The target was a cupin domain-containing protein from Pseudomonadota.

Target sequence: MLIESIRALAQFSPDHFTPVTLARTEHSDMKVVGLEAGQAIPVHHPGSDLTMVVIEGEATLVAGDEELAHAGPGAVLHAKAGEARGVHADTRTILVITASPPPTPADHRELAEHFAKGTWR

Starting minibinder sequence: HKFIDDLKLQPDVKKDLEAVFDEYESKEKTKASDVSFQIKLLRMIHKNPDKLTKDQFDKLIDFLIDFQEKNEDASLLNV

Here is the predicted structure of the unmutated complex.
């Protein structure tokens, strides 16, 4: 698979961050994620290794106990399985995310609780 | 709505939750309607933080997780 422009594949919703699956195998999952300003993928601890790249926009990134504020295009988040990871879109943001292995339903409870509480970290 | 009745919610919270379920049940089941249901459920929980017991909150989250497992293509949280 070759993708000329990841930016052209991003989708957005006024209500939530919007993942679009680009490729998925038993070993890995690759998505493009559109976030409107103020949307977030809340901090959680999934069993996957994660790589996230900021393609466009400005975001705050969390990996483990580290934070990078005002992350622009080219910024990278890498988290090992079980490590904390999250992102807040300070402006409208486009991300590429690869997870290995693909995410599982077991990872969803932390995210659901954050959404229900209105918190991202 | 046996699930809702079993939660023993305050009347105004129960009414809000019934409205979310009734709207979802009235629509054609699509990926978009499944995502909308999850968002509206989470928003209902979020606007009532002091009106849910811990047990009621946990049961609503459990329902949402079970819903997402059965509807992986429409799971909001599969990131």
């Amino acid at each position: 698979m070759l993708i000329e422009s990841i930016r052209a594949l991003a989708q957005f919703s006024p209500d939530h961050f919007t993942p679009v699956t680009l490729a998925r195998t038993e070993h890995s999952d690759m998505k493009v994620v559109g976030l409107e300003a103020g949307q977030a993928i809340p901090v959680h601890h999934p069993g996957s290794d994660l790589t996230m790249v900021v393609i466009e926009g400005e975001a705050t990134l969390v990996a483990g106990d580290e934070e990078l504020a005002h992350a622009g295009p080219g910024a990278v988040l890498h988290a090992k399985a079980g490590e904390a990871r999250g992102v807040h879109a300070d402006t409208r943001t486009i991300l590429v995310i690869t997870a290995s292995p693909p995410p599982t339903p077991a990872d969803h409870r932390e995210l659901a609780e954050h959404f229900a509480k209105g918190t991202w970290r | 709505h046996k699930f809702i009745d079993d939660l023993k919610l305050q009347p105004d919270v129960k009414k809000d939750l019934e409205a979310v379920f009734d709207e979802y049940e009235s629509k054609e089941k699509t990926k978009a309607s499944d995502v909308s249901f999850q968002i509206k459920l989470l928003r209902m929980i979020h606007k009532n933080p002091d009106k849910l017991t811990k047990d009621q909150f946990d049961k609503l989250i459990d329902f949402l997780i079970d819903f997402q497992e059965k509807n992986e293509d429409a799971s909001l949280l599969n990131v």

All structures and binding effects described here were predicted by computation, and none was measured.

The first variant, D62T/E69N, changed the binder's fourth helix, where Asp62 formed a salt bridge with target Arg109 and Glu69 rested against target Pro105. The model suggested that the pair left affinity lower than before. The variant could not be placed reliably on the target, so its contacts were unknown. Neutral threonine cannot form a salt bridge, which may explain the loss, although either mutation could have contributed. The starting design remained the current lead.

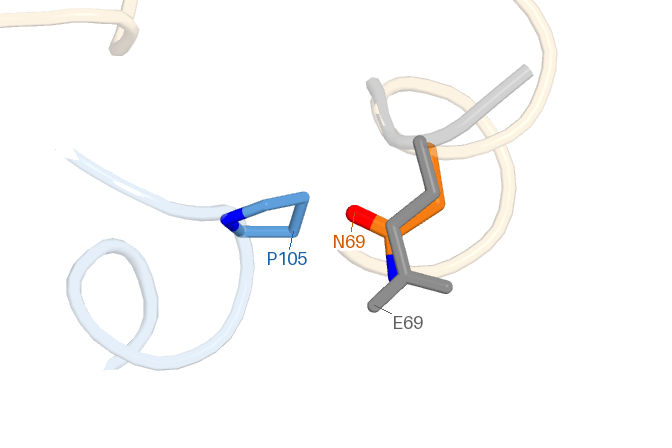
E69N beside target Pro105, with the old side chain in gray, the new one in orange and the target in blue. The close-ups each come from a single predicted structure, whose polar contacts are dashed; some don't hold up in repeat predictions, and the text doesn't count them.

In Q68H/E72N, binder Gln68 had only grazed target His108, and Glu72, in the loop after helix 4, had no lasting partner on the target. After these mutations, the binder showed a predicted loss in affinity relative to the current lead. No dependable bound structure emerged, and the sparse original contacts did not explain the result.

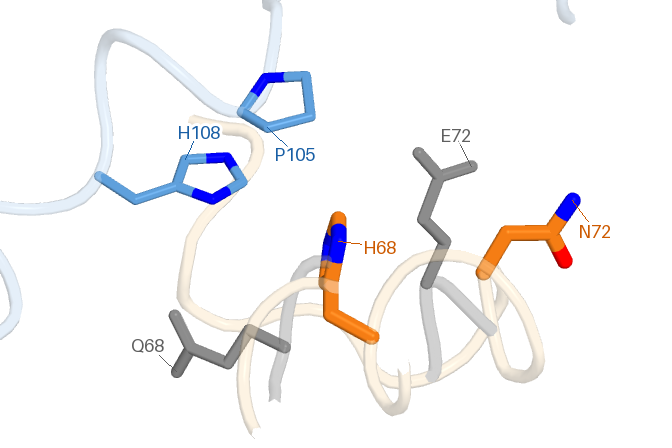
Q68H and E72N, shown with target Pro105 and His108.

I65N/N78D replaced binder Ile65, which lay against target His108 and Arg109, and the loop residue Asn78, which also touched that histidine. With this variant, binding was expected to decrease sharply, and the binder's placement was uncertain. Putting a polar amide where a hydrophobic side chain had met the target was a plausible cost, but the two mutations were not tested separately.

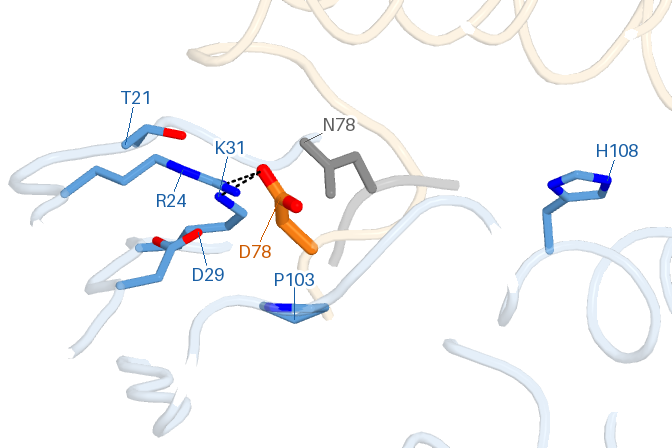
N78D among target Thr21, Arg24, Asp29, Lys31, Pro103 and His108.

Next came R43P/L77V. Binder Arg43, in helix 3, formed a salt bridge with target Asp15. Binder Leu77 nestled among target His108, Leu111, Ala112 and Phe115, and its backbone hydrogen-bonded to that histidine. The model indicated lower affinity than before and gave no trustworthy arrangement of the complex. Both mutations were suspects: proline removes the charge and tends to disrupt a helix, while valine has less reach than leucine.

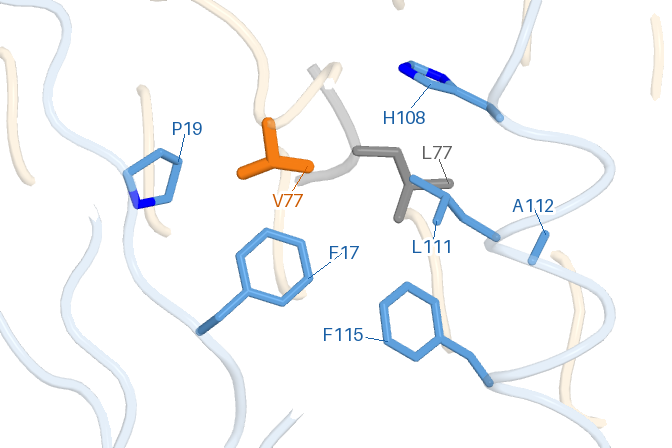
L77V with target Phe17, Pro19, His108, Leu111, Ala112 and Phe115.

I61L/D62I altered neighbors on helix 4. Binder Ile61 packed against target Arg109, Ala112 and Glu113, while Asp62 paired with the same arginine. After the change, the binder showed a large computed loss in affinity, with no well-defined binding position. Both variants lacking Asp62 had now fared poorly, which was consistent with a useful salt bridge, though leucine's different branching at position 61 could also have spoiled the fit.

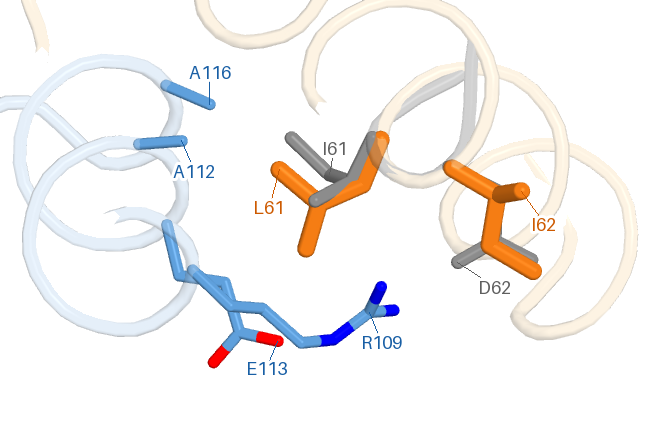
I61L/D62I overlaid on the earlier design's pose, near target Arg109, Ala112, Glu113 and Ala116.

The single mutation H46K changed a helix 3 residue that touched target Ala116 and Gly118 and shared a backbone-to-backbone hydrogen bond with Ala116. Once lysine was in place, binding was expected to increase, and this variant became the current lead. Lys46 kept the same contacts, while binder Leu77 gained one with target Phe17. Lysine generally suits a helix better than histidine, so it may have steadied this segment, but the local contacts offered no clear cause.

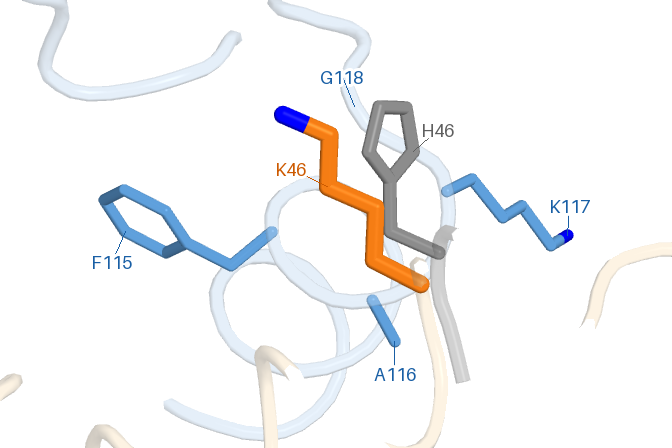
H46K beside target Phe115, Ala116, Lys117 and Gly118.

L77N changed only the binder leucine that now sat among target Phe17, His108, Leu111, Ala112 and Phe115. The model suggested that it left affinity far lower than before, and no reliable complex was obtained. Asparagine is close to leucine in size but polar, so the likely problem was drawing an amide out of water into a largely hydrophobic patch.

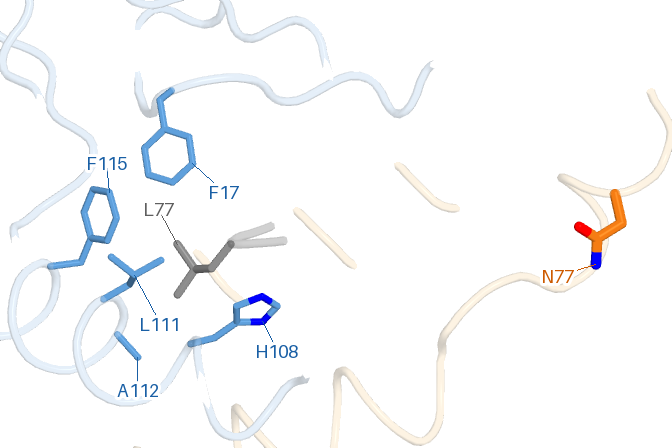
L77N superimposed on the earlier design's pose, with target Phe17, His108, Leu111, Ala112 and Phe115.

R43K/N78D involved binder Arg43, the partner of target Asp15, and binder Asn78, which in the current lead touched target Lys31 and His108. After these mutations, the binder showed a predicted gain in affinity, and both were carried forward. Lys43 preserved the salt bridge. Asp78 kept its packing and added salt bridges to target Arg24 and Lys31, which probably outweighed repulsion from nearby target Asp29, although Lys43 may also have helped. In hindsight, this pointed toward I65N as the trouble in I65N/N78D.

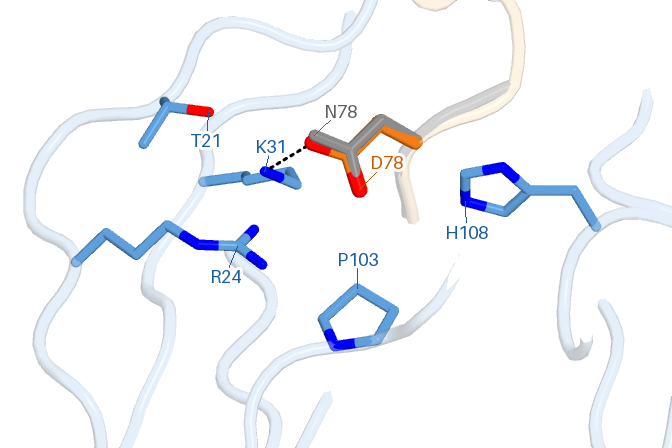
N78D with target Thr21, Arg24, Lys31, Pro103 and His108.

L76I exchanged a binder loop leucine, which leaned on target His16, for its isomer. With this variant, binding was expected to stay about level with the current lead, and the mutation was not kept. Ile76 only brushed target His16, Phe17 and Pro19, and binder Leu42 lost contact with target Ala112. Several light contacts may have roughly replaced a firmer one.

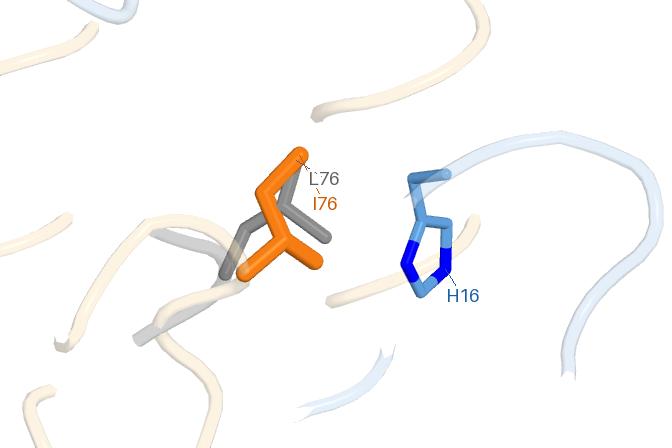
L76I next to target His16.

I65V removed a carbon from the binder side chain that lay against target His108 and Arg109. The model put affinity lower than before. Val65 retained the arginine contact but no longer reached the histidine. Elsewhere, binder Leu42 shifted from target Ala112 to Ala116, and binder Leu77 and Asp78 lost packing against target Phe17 and Lys31, respectively. Isoleucine's extra bulk seemed to help seat the wider interface.

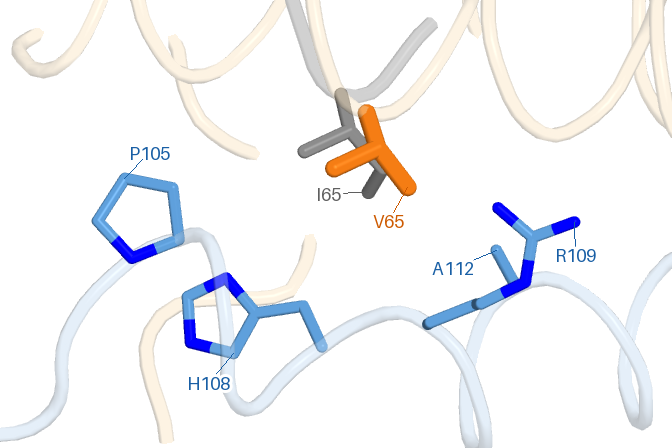
I65V among target Pro105, His108, Arg109 and Ala112.

E72P placed proline in the binder's last loop, replacing a glutamate that made no persistent contact with the target. After this mutation, the binder showed a computed gain in affinity, and the variant became the current lead. Pro72 had no persistent contact either, so the interface did not explain the gain. Proline restricts backbone motion in a way that the asparagine tried earlier cannot, and it may have held the loop closer to its bound shape.

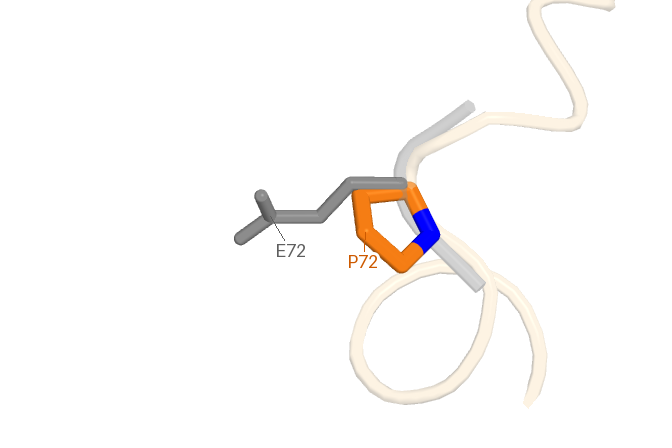
E72P in the binder loop, with no target residue near enough to be drawn.

In I39L/S75N, binder Ile39 had been touching target Asp15, His16 and Phe115, whereas binder Ser75 had no regular partner. With both mutations in place, binding was expected to increase, and both joined the current lead. Leu39 kept the same neighbors, while Asn75 and the backbone of binder Val79 gained hydrogen bonds to target His108. Binder Gln68 also settled against target Pro105. In exchange, binder Lys46 lost its backbone hydrogen bond, and Ile65 its contact with target His108. Better anchoring of the loop was a plausible reason, though neither mutation could be credited alone.

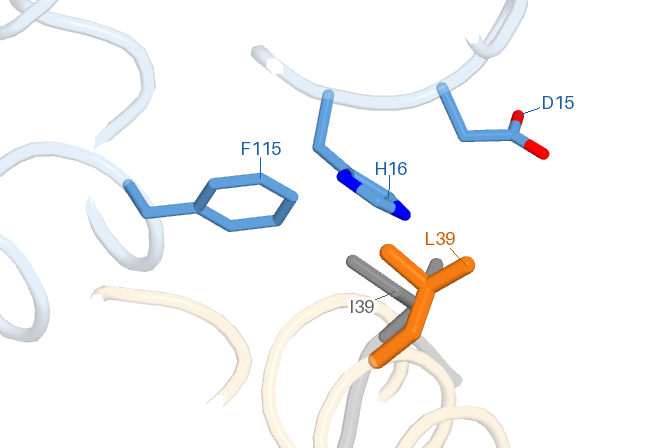
I39L against target Asp15, His16 and Phe115.

L42M/F57I changed binder Leu42, which contacted target Ala112 and Phe115, and binder Phe57, which lay across target Glu113, Ala116 and Lys117. The model suggested that the pair left affinity much lower than before. Met42 kept only the Phe115 contact, and Ile57 had no stable hold on the target. Binder Leu39 and Lys46 also lost touch with target Phe115 and Gly118, respectively. Losing the broad aromatic ring while reshaping position 42 probably loosened the grip along the target helix.

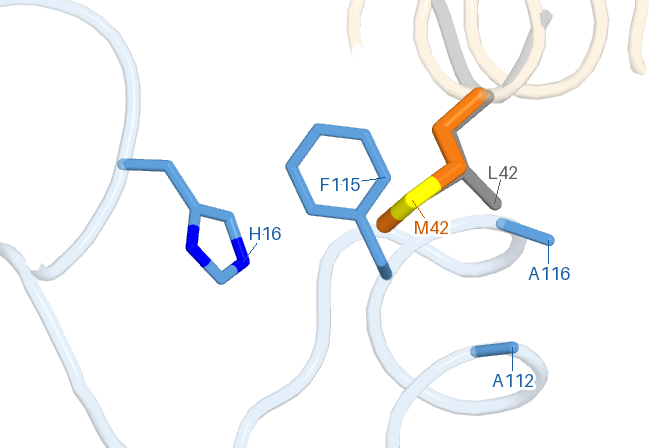
L42M with target His16, Ala112, Phe115 and Ala116.

K46W/L77M replaced binder Lys46, beside target Ala116 and Gly118, and binder Leu77, then in contact with target Phe17, His108, Leu111 and Ala112. After these mutations, the binder showed a large predicted loss in affinity. Trp46 regained the backbone hydrogen bond to target Ala116 but packed against Lys117 and Gly118. Met77 kept its backbone hydrogen bond and traded target Phe17 for Phe115. Binder Leu39, Leu42 and Lys43 all lost some former packing, though Leu42 picked up target Ala116. The bulky tryptophan may have displaced helix 3, or flexible methionine may have fitted less snugly than leucine.

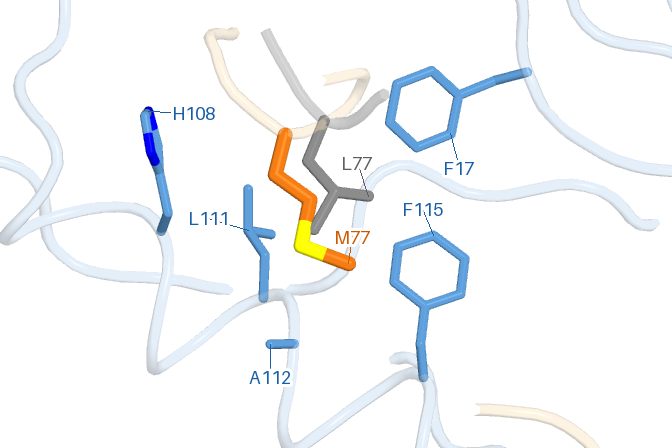
L77M among target Phe17, His108, Leu111, Ala112 and Phe115.

L39I/D78N restored two starting residues. Binder Leu39 had touched target Asp15, His16 and Phe115, and binder Asp78 had paired with target Arg24 and Lys31. With this variant, binding was expected to decrease relative to the current lead. Ile39 kept the same partners, whereas Asn78 touched target Lys31 and His108 without forming salt bridges. Among other shifts, binder Lys46 recovered its backbone hydrogen bond and Gln68 left target Pro105. The missing charge was the most visible explanation, although position 39 could have contributed.

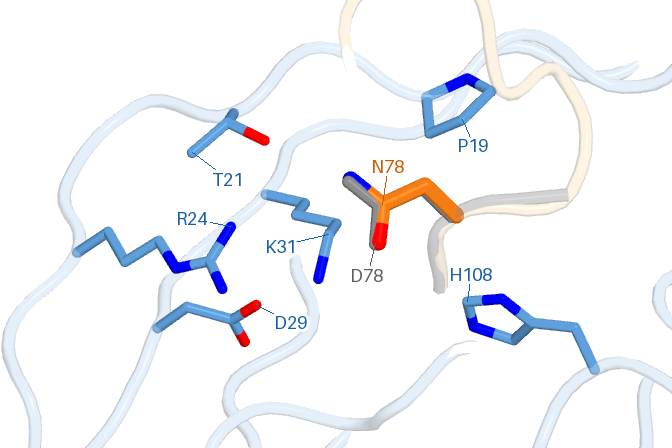
D78N near target Pro19, Thr21, Arg24, Asp29, Lys31 and His108.

V79F enlarged the binder's last residue, which fitted against target Phe17, Pro19 and Ile41 and hydrogen-bonded through its backbone to target His108. The model indicated far lower affinity than before. Phe79 kept that bond and reached target Val33 and Ile97, but left Pro19. Binder Leu42 lost target Ala112, and binder Ile65 and Gln68 lost target Pro105. Making room for the ring probably disturbed the seating of both helices, at a cost that the new local contacts could not repay.

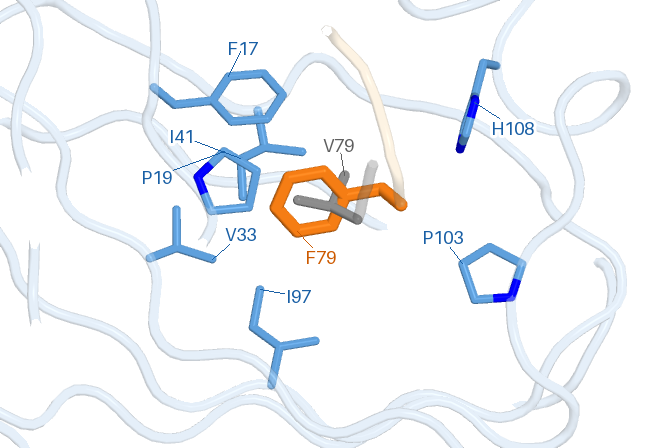
V79F with target Phe17, Pro19, Val33, Ile41, Ile97, Pro103 and His108.

The best design overall carried I39L/R43K/H46K/E72P/S75N/N78D. Its complex was modelled with confidence, and its predicted binding was far better than that of the start.

Final sequence: HKFIDDLKLQPDVKKDLEAVFDEYESKEKTKASDVSFQLKLLKMIKKNPDKLTKDQFDKLIDFLIDFQEKNPDANLLDV

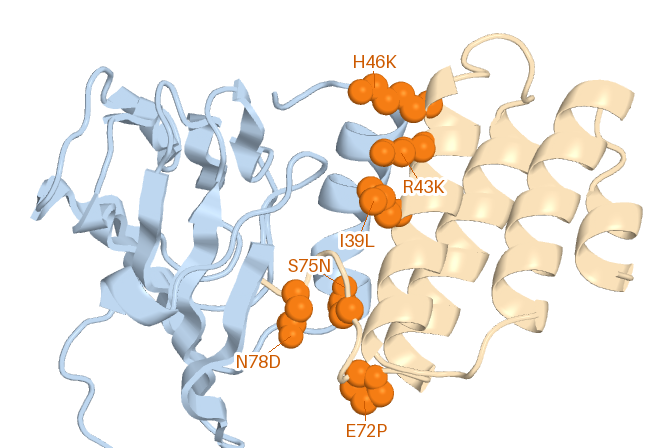
The whole final complex, with the target in pale blue, the binder in pale orange and the side chains that differ from the start as orange spheres.

Taken together, the predictions favored a closely fitted hydrophobic surface against the target helix running from Pro105 to Lys117. On the binder, Leu42, Ile45, Phe57, Ile61, Ile65 and Leu77 supplied that surface, with Leu39 reaching across to target His16 and a compact Val79 beside target Phe17 and Pro19. Single mutations gave the clearest support for isoleucine at 65, leucine at 77 and valine at 79, while position 76 accepted either leucine or isoleucine.

Around that core, the predictions favored complementary polar groups on the binder: a positive residue at 43 for target Asp15, aspartate at 62 for target Arg109, aspartate at 78 for target Arg24 and Lys31, and asparagine at 75 for target His108. These preferences rested on paired mutations and were less certain. Binder Lys46 and Pro72 each improved predicted binding without new contacts of their own, possibly by steadying the backbone. The changes to avoid were a polar residue at 77, a shorter one at 65 and a bulky ring at 79. Combinations that removed Asp62 or Phe57, or put proline at 43 or tryptophan at 46, were also disfavored.